# Side-Chain Changes at the Interface between a Minibinder and a MarR-Family Regulator

## Sequences and Site

The target was a MarR-family winged helix-turn-helix transcriptional regulator from *Sphingobium*, possibly shown here as a single domain. Proteins of this family bind DNA, typically as dimers. The binder was a 91-residue minibinder.

Target sequence: MSEAAVERTEQLKERGFQLAGLEHTFGFLLHAAWRDASTTFNKFFAGTDVTPSAYSVLLLIHSNPGCAPGDLSEIMGITSNNMTRLLDDLVKRGFVAREVSEADRRVRLLRMTAAGTDFLAELRRCHDAYEAHFDARIGQERVAQLCELLRRFG

Starting binder sequence: GKKEKRELFRLYREVKKKLEKGEEVSEEDKENLKRFFEYLAKNFKKYPEVRNAAKAYAKLDLEEYKEALLLLIVDHFNEAMAAYEEEIEEQ

In silico complex, binder last:
Amino acid sequence: MSEAAVERTEQLKERGFQLAGLEHTFGFLLHAAWRDASTTFNKFFAGTDVTPSAYSVLLLIHSNPGCAPGDLSEIMGITSNNMTRLLDDLVKRGFVAREVSEADRRVRLLRMTAAGTDFLAELRRCHDAYEAHFDARIGQERVAQLCELLRRFG
Amino acid sequence: GKKEKRELFRLYREVKKKLEKGEEVSEEDKENLKRFFEYLAKNFKKYPEVRNAAKAYAKLDLEEYKEALLLLIVDHFNEAMAAYEEEIEEQ
Repeated sequence: MSEAAVERTEQLKERGFQLAGLEHTFGFLLHAAWRDASTTFNKFFAGTDVTPSAYSVLLLIHSNPGCAPGDLSEIMGITSNNMTRLLDDLVKRGFVAREVSEADRRVRLLRMTAAGTDFLAELRRCHDAYEAHFDARIGQERVAQLCELLRRFG
Repeated sequence: GKKEKRELFRLYREVKKKLEKGEEVSEEDKENLKRFFEYLAKNFKKYPEVRNAAKAYAKLDLEEYKEALLLLIVDHFNEAMAAYEEEIEEQ
């Protein structure tokens, strides 16, 4: 558990709340780990106004110039409407450009701008520190083992 | 040796103080922070949590990092070190 989660649990126990063994169950622990990872992401990415989905999208566009929004939606498992809102924000911020496909003029293909590439370099430093944080807490080998196990649920 | 360890801890604490006060850190400060993590990653086996954190943070290109991100790294490293801080300094 994160430091903040441990403090909250201790406060509840001091108030006499019975946890009934819930704190040892798989679902409880998984949800707590997700909250910790989300909180940690927000700390390391503070000031960027970037969500995990936005960071993933920038990475994918950078690696796949000329990709279509539909491909990103499928890869990331998010709805077309949510992808559109995310891309609209990135375009508005000047990080991503839309281009008409010569092969299919109904399709808008995605490319990084120069500003987007510079911004992504900053985000990669944030992400490297964020990933290193988990290695620091439980060791790189244990993080790798945990990630391997988690893939069996996805 | 012990002299190098004491000097690296002294330098680390100086960089930590600057970051906590919101002061700018120099290129030398960032290099000293990296040297500190590298030293602990290689030479400090008694406390796995501290060594794991030092290993993780030594891999980062800290010279490219802004003060806010460096402070966050230092804060989390201190959490790993909290139970052993005085003992580590004495060794």

Every structure and every verdict on binding below was computed, and nothing was measured.

The target site was mostly helical. It ran from E122 through R125, C126, D128, A129, A132, H133, D135 and A136 to Q140, with K43 and F44 to one side and E3 at an edge. Its middle was lined with small alanines, and charged residues surrounded them. The binder met it with helix 3, the following loop and helix 4. In the starting model, binder A53, A56 and Y57 lay against the target's alanines, and N52 touched G139. Binder L60 filled a space beside D128, A129 and A132, while L69 sat among F44, R125, C126 and A129. Binder Y65 hydrogen-bonded to the backbone of R125, K59 hydrogen-bonded to Q140, and K66 formed a salt bridge with E122. This design was the first current lead.

## Helix 4 and the Loop against F44, R125 and A129

The first mutant looked at combined E49L + A56L + L60S + L69F. The predicted call was strongly reduced binding, so the lead was unchanged. In the lead, binder A56 lay on A132, D135 and A136, and E49 was only near A136. The mutant's model gave no trustworthy placement, so its new contacts could not be read. A56L may have contributed by forcing a larger side chain against the target's alanines, but the four changes were not separated.

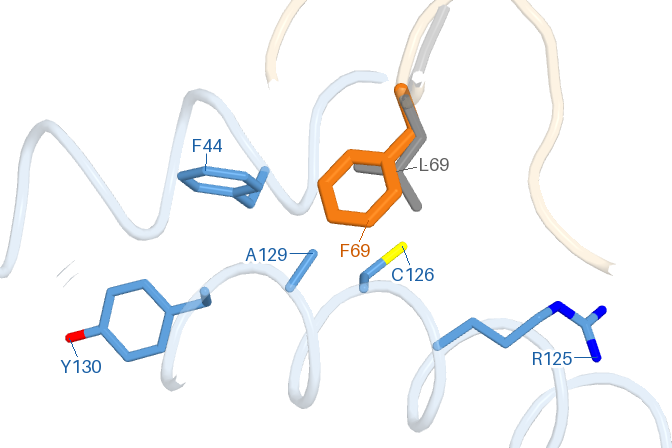
Close-up of L69F laid onto the earlier design's pose, with the old side chain in gray, the new one in orange and target residues F44, R125, C126, A129 and Y130 in blue. Throughout, dashed lines are the polar contacts of just the one model drawn; a bond that most other predictions lack is treated as absent in the text.

The L72A mutant would probably bind the target about as well as the current lead, according to the prediction, and was not carried forward. Binder L72 had touched K43 and F44, whereas A72 kept only F44. The model also lost the hydrogen bond from Y65 to the backbone of R125 and the contact between H76 and F44. The smaller side chain plausibly gave up some greasy contact, yet the predicted cost was negligible.

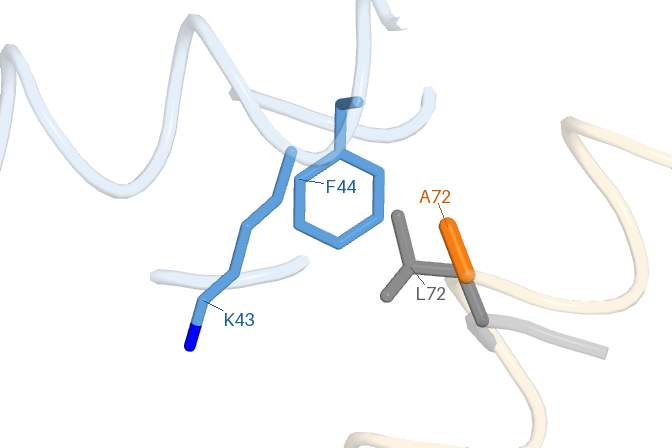
Close-up of L72A with target residues K43 and F44.

It would seem from the prediction that E49W + L72F left affinity for the target lower, and the lead stayed in place. Binder L72 had rested on K43 and F44, but the position of F72 could not be established because the complex was poorly defined. Two bulky aromatic rings may have been hard to fit at this interface. Which of them mattered more was not resolved.

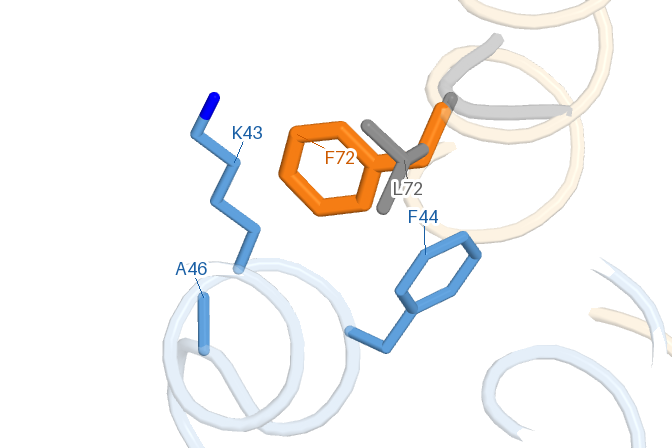
Close-up of L72F with target residues K43, F44 and A46.

For A53L + L60Y + Y65L + L69Q against the current lead, the predicted advantage in binding lay heavily with the lead, which was retained. The changes touched A53 on A136, L60 in its space by A129, Y65 at R125 and L69 beside F44. None of the replacements had a reliable position in the new model. L69Q put a polar side chain where a greasy one had met F44 and A129, a likely but unproven part of the loss.

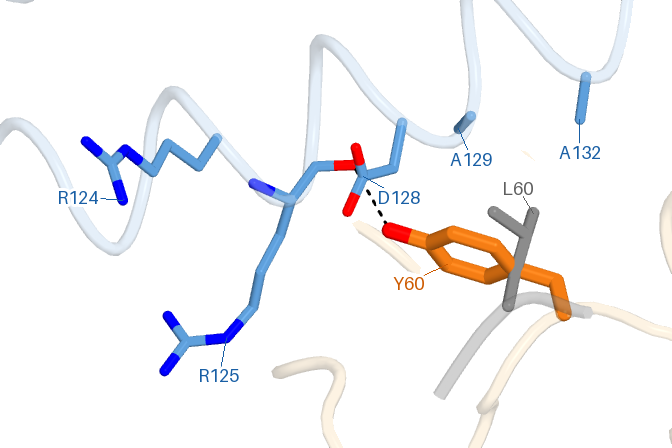
Close-up of L60Y with target residues R124, R125, D128, A129 and A132.

## Helix 3 and the Polar Rim near A136

The predicted change in binding for N52F + Y65H + H76R + E79M was a large decrease, and the lead was kept. Before the changes, binder N52 touched G139, Y65 held R125, H76 lay against F44 and H133, and E79 sat near E3 with the same negative charge. Afterwards the model no longer defined how the partners met. N52F replaced a modest polar residue with a bulky aromatic one, which may have suited the space by G139 poorly. The other three changes could have mattered as much.

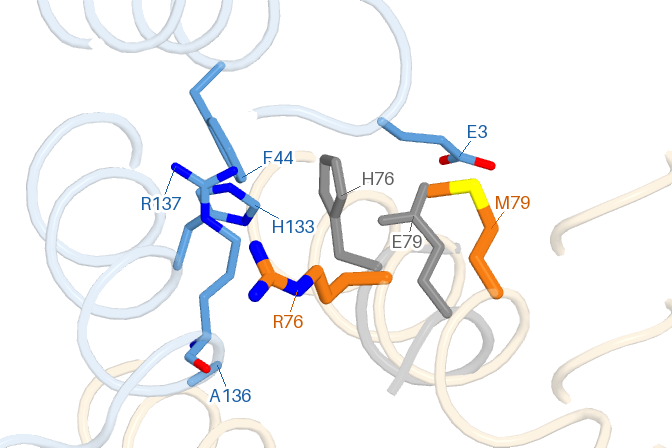
Close-up of H76R and E79M laid onto the earlier design's pose, with target residues E3, F44, H133, A136 and R137.

With A56N + E64T + Y65F + E79F on the binder, predicted affinity was far lower than that of the current lead, which remained the parent. Binder A56 had lain snugly on A132, D135 and A136, while E64 was merely close to R125. The mutant's interface was too uncertain to show what replaced these contacts. A56N brought a larger, polar side chain to a spot lined by alanines, which may have been unfavorable. Its effect was not isolated.

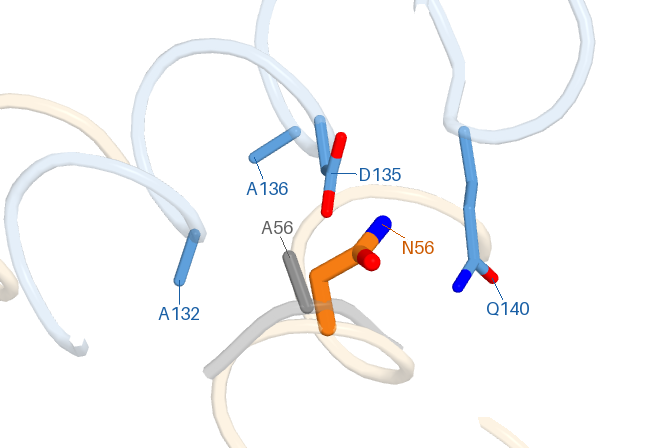
Close-up of A56N with target residues A132, D135, A136 and Q140.

The next mutant looked at was E49R + L60I, and the predicted call was again a large reduction in binding. The lead did not change. Binder L60 had contacted D128, A129 and A132, and E49 had sat at the margin near A136. The new model offered no dependable arrangement of either residue. Isoleucine is about as large and as greasy as leucine, so neither property accounts for the result. E49R reversed a charge, but the contacts did not show whether that was the cause.

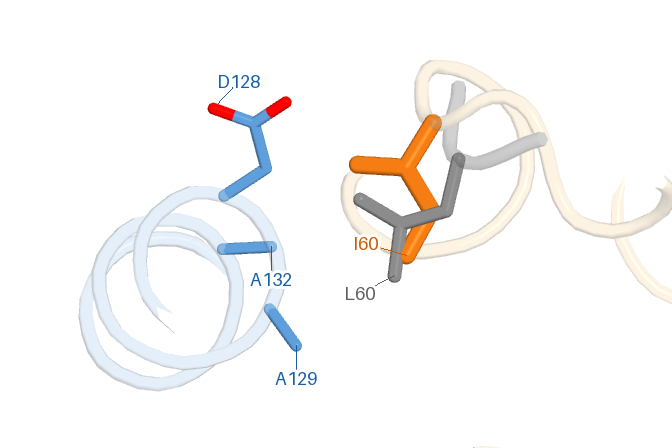
Close-up of L60I with target residues D128, A129 and A132.

## Charged and Aromatic Positions around E3, E122 and A132

The E79D mutant would probably bind about equally well, by the model's estimate, and the lead was left as it was. Binder E79 had been close to the target's E3, an unfavorable pairing of like charges. D79 made no lasting contact with the target. Aspartate is shorter but equally negative, so the change perhaps eased the crowding without supplying an attraction in its place.

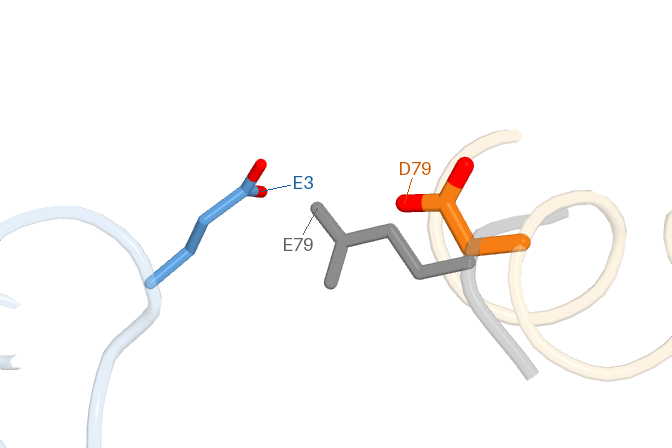
Close-up of E79D with target residue E3.

It would seem, on the computed evidence, that A56L + K66Y left affinity much lower, and the pair was set aside. Binder K66 had formed a salt bridge with E122, and A56 had lain on A132, D135 and A136. The partners had no clear relative position in the new model. K66Y removed the positive charge that had faced E122, a reasonable candidate for part of the loss, although the larger L56 arrived with it.

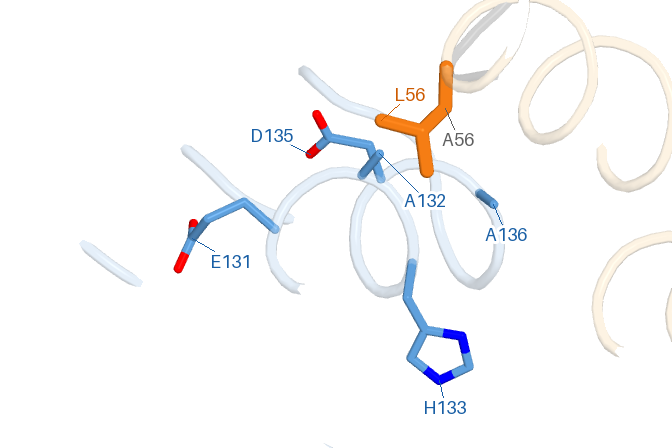
Close-up of A56L laid onto the earlier design's pose, with target residues E131, A132, H133, D135 and A136.

Set against the current lead, N52L + Y65W + L69M + H76V was predicted to be at a large disadvantage in binding, and the lead held. In the lead, N52 touched G139, Y65 hydrogen-bonded to the backbone of R125, L69 met F44 and A129, and H76 met F44 and H133. The replacements could not be placed with confidence. Y65W kept an aromatic ring but lost tyrosine's hydroxyl, which may have cost the hydrogen bond. The combination hid the share of each change.

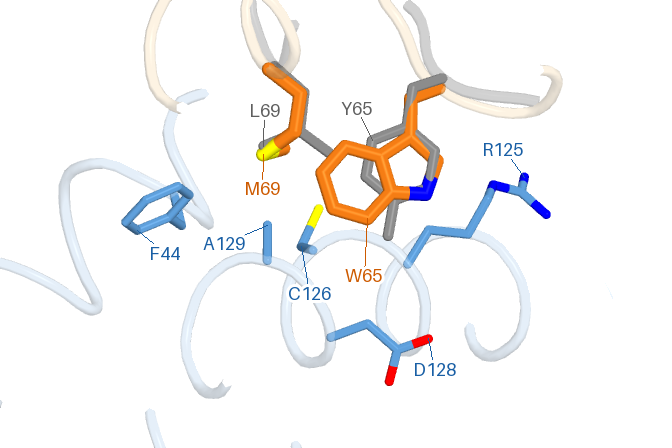
Close-up of L69M and Y65W with target residues F44, R125, C126, D128 and A129.

The predicted change in binding for K59E + E64Y was a decrease, and neither change was adopted. Binder K59 had hydrogen-bonded to the target's Q140, and E64 had been just within reach of R125. What E59 and Y64 did instead was unclear, since the modelled complex was unreliable. K59E reversed a charge and may have disturbed the link to Q140, but glutamate can also form hydrogen bonds, so this inference is weak.

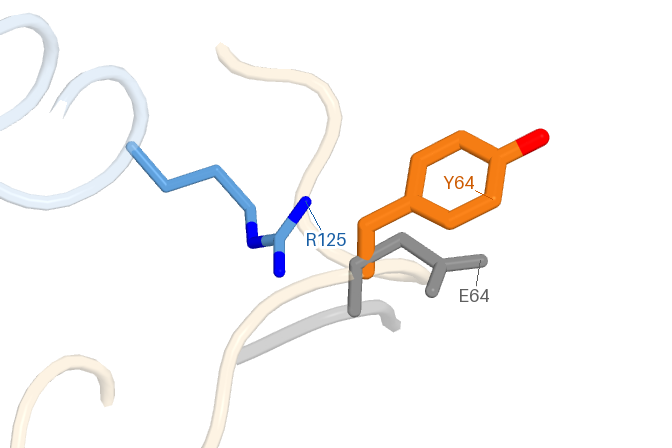
Close-up of E64Y with target residue R125.

With Y57F on the binder, predicted affinity matched that of the current lead, which was not replaced. Binder Y57 had lain on A132 and A136, and F57 did the same. Elsewhere, L72 lost its contact with K43. The aromatic ring was kept, and the missing hydroxyl had made no hydrogen bond to the target in the earlier model, which fits the small effect.

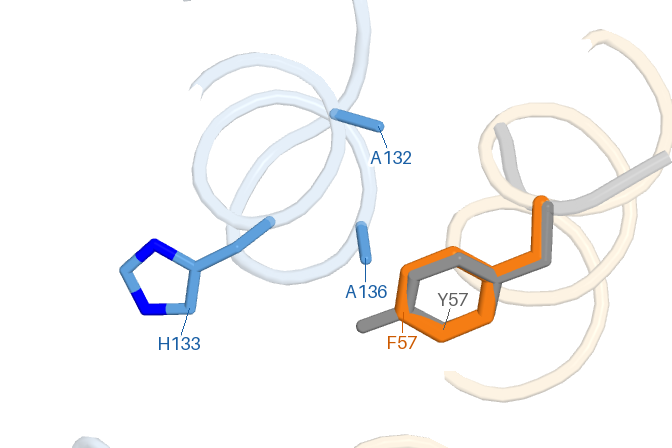
Close-up of Y57F with target residues A132, H133 and A136.

## Helix 3 and Helix 4 around H133

The mutant looked at next carried N52Q + H76S, and the predicted call was enhanced binding. It became the current lead. Binder N52 had only touched G139, whereas Q52 hydrogen-bonded to the backbone of A136 and R137 and lay against I138 and G139. S76 exchanged H76's contacts with F44 and H133 for a hydrogen bond to H133, and Y57 now reached H133 too. Glutamine is longer than asparagine and still polar, which may have helped it reach the backbone. The two changes were not tested apart.

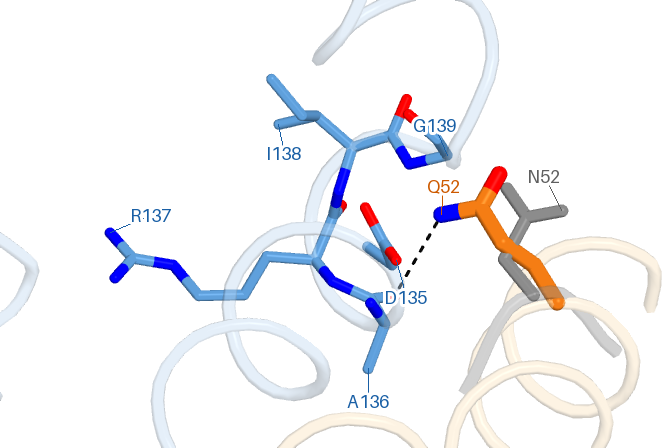
Close-up of N52Q with target residues D135, A136, R137, I138 and G139.

The A83P mutant, built on this new lead, would probably bind about as well as its parent, according to the prediction, and was not taken up. Neither A83 nor P83 made a lasting contact with the target. The only listed difference was that Y57 lost its contact with H133. A position so far from the target had little direct means of altering the interface, consistent with the tie.

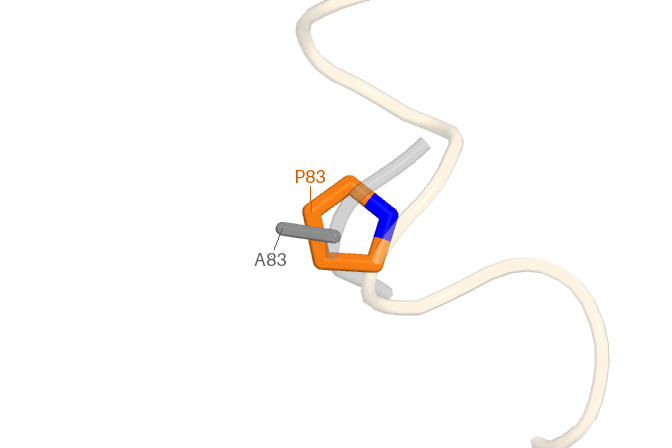
Close-up of A83P, with no target residue close enough to be drawn.

It would seem from the model that L40F + A56N + Y57F + Y65F left affinity far lower, and the lead was retained. Binder L40 had no steady contact with the target, but A56 lay on D135 and A136, Y57 on A132, H133 and A136, and Y65 held the backbone of R125. The mutant's binding mode was left unsettled. Y65F removed the hydroxyl and may have cost the hydrogen bond to R125, though the blame could not be divided.

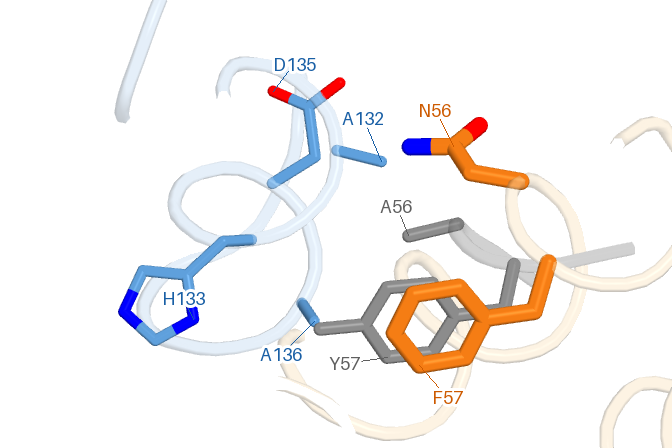
Close-up of A56N and Y57F laid onto the earlier design's pose, with target residues A132, H133, D135 and A136.

For Y57F alone against the current lead, the predicted advantage in binding went to the mutant, which became the new lead. F57 rested on A132, H133 and A136 exactly as Y57 had, and Q52 lost its hydrogen bond to the backbone of R137. These contacts did not explain the gain. The same change had made no predicted difference in the starting design, so its value may have depended on the surrounding residues.

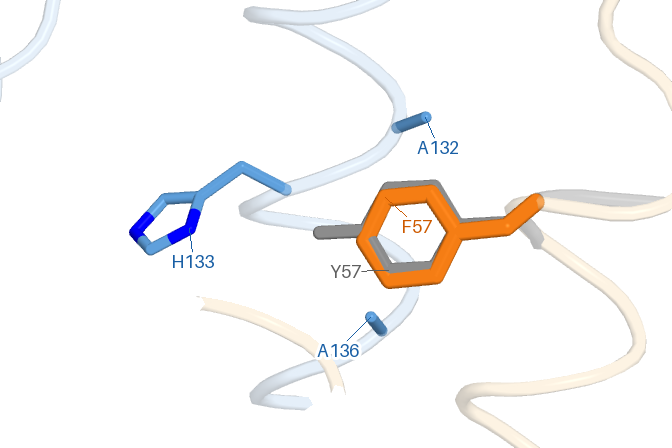
Close-up of Y57F in the later lead, with target residues A132, H133 and A136.

The predicted change in binding for A68N + L72A + I73V + A83P was an increase, and all four changes were carried forward. A72 kept F44 but gave up K43, and V73 was left at the margin of F44 and A129, where I73 had lain on A129. Neither position 68 nor position 83 touched the target steadily. Meanwhile Y65 and L69 gained contact with A129, and the salt bridge between K66 and E122 appeared. Smaller side chains at 72 and 73 may have let neighboring residues settle closer, but no single change could be credited.

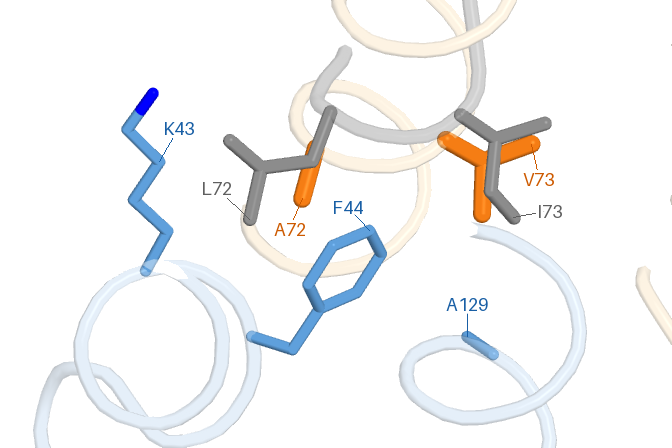
Close-up of L72A and I73V with target residues K43, F44 and A129.

This last mutant was the overall best design, predicted to bind far better than the starting one. It differed by N52Q, Y57F, A68N, L72A, I73V, H76S and A83P.

Final binder sequence: GKKEKRELFRLYREVKKKLEKGEEVSEEDKENLKRFFEYLAKNFKKYPEVRQAAKAFAKLDLEEYKENLLLAVVDSFNEAMAPYEEEIEEQ

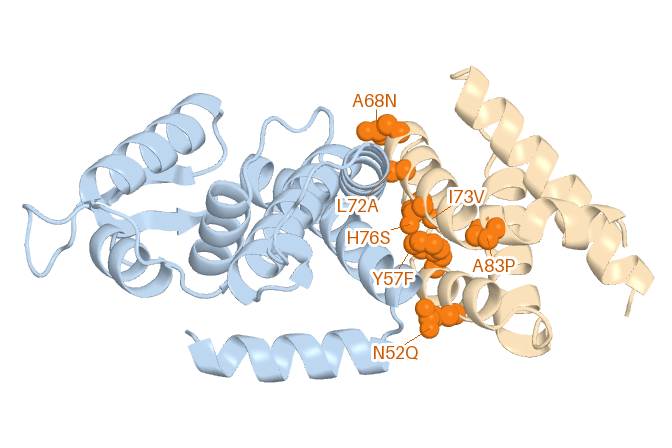
The whole final complex, with the target in pale blue, the binder in pale orange and the side chains that differ from the start as orange spheres.

## What This Target Asked of a Binder

The predictions favored a small side chain at binder position 56, against A132, D135 and A136. Leucine and asparagine both appeared there only in losing combinations, so the preference for alanine was consistent but not isolated. Position 53 also kept its alanine against A136. At position 57 a flat aromatic ring suited A132, H133 and A136, and phenylalanine was at least as good as tyrosine when tested alone.

Leucine was retained at positions 60 and 69, beside A129. Every replacement tried at either position came within a losing combination, which advises caution without proving that only leucine would do. Position 72 tolerated alanine beside F44, while phenylalanine lost in company with E49W.

Around this greasy center, the predictions favored polar partners: glutamine at 52 for the backbone of A136, serine at 76 for H133, tyrosine at 65 for the backbone of R125, lysine at 59 for Q140 and lysine at 66 for E122. Support for glutamine and serine came from a joint change, and support for the other three came only from losing combinations. Glutamate at 79 remained close to E3, yet in the final model it also formed a salt bridge with the target's R137.

The predictions therefore advised against bulk over the alanines, against polar groups in the greasy center, and against giving up the hydrogen bonds and opposite charges at its rim.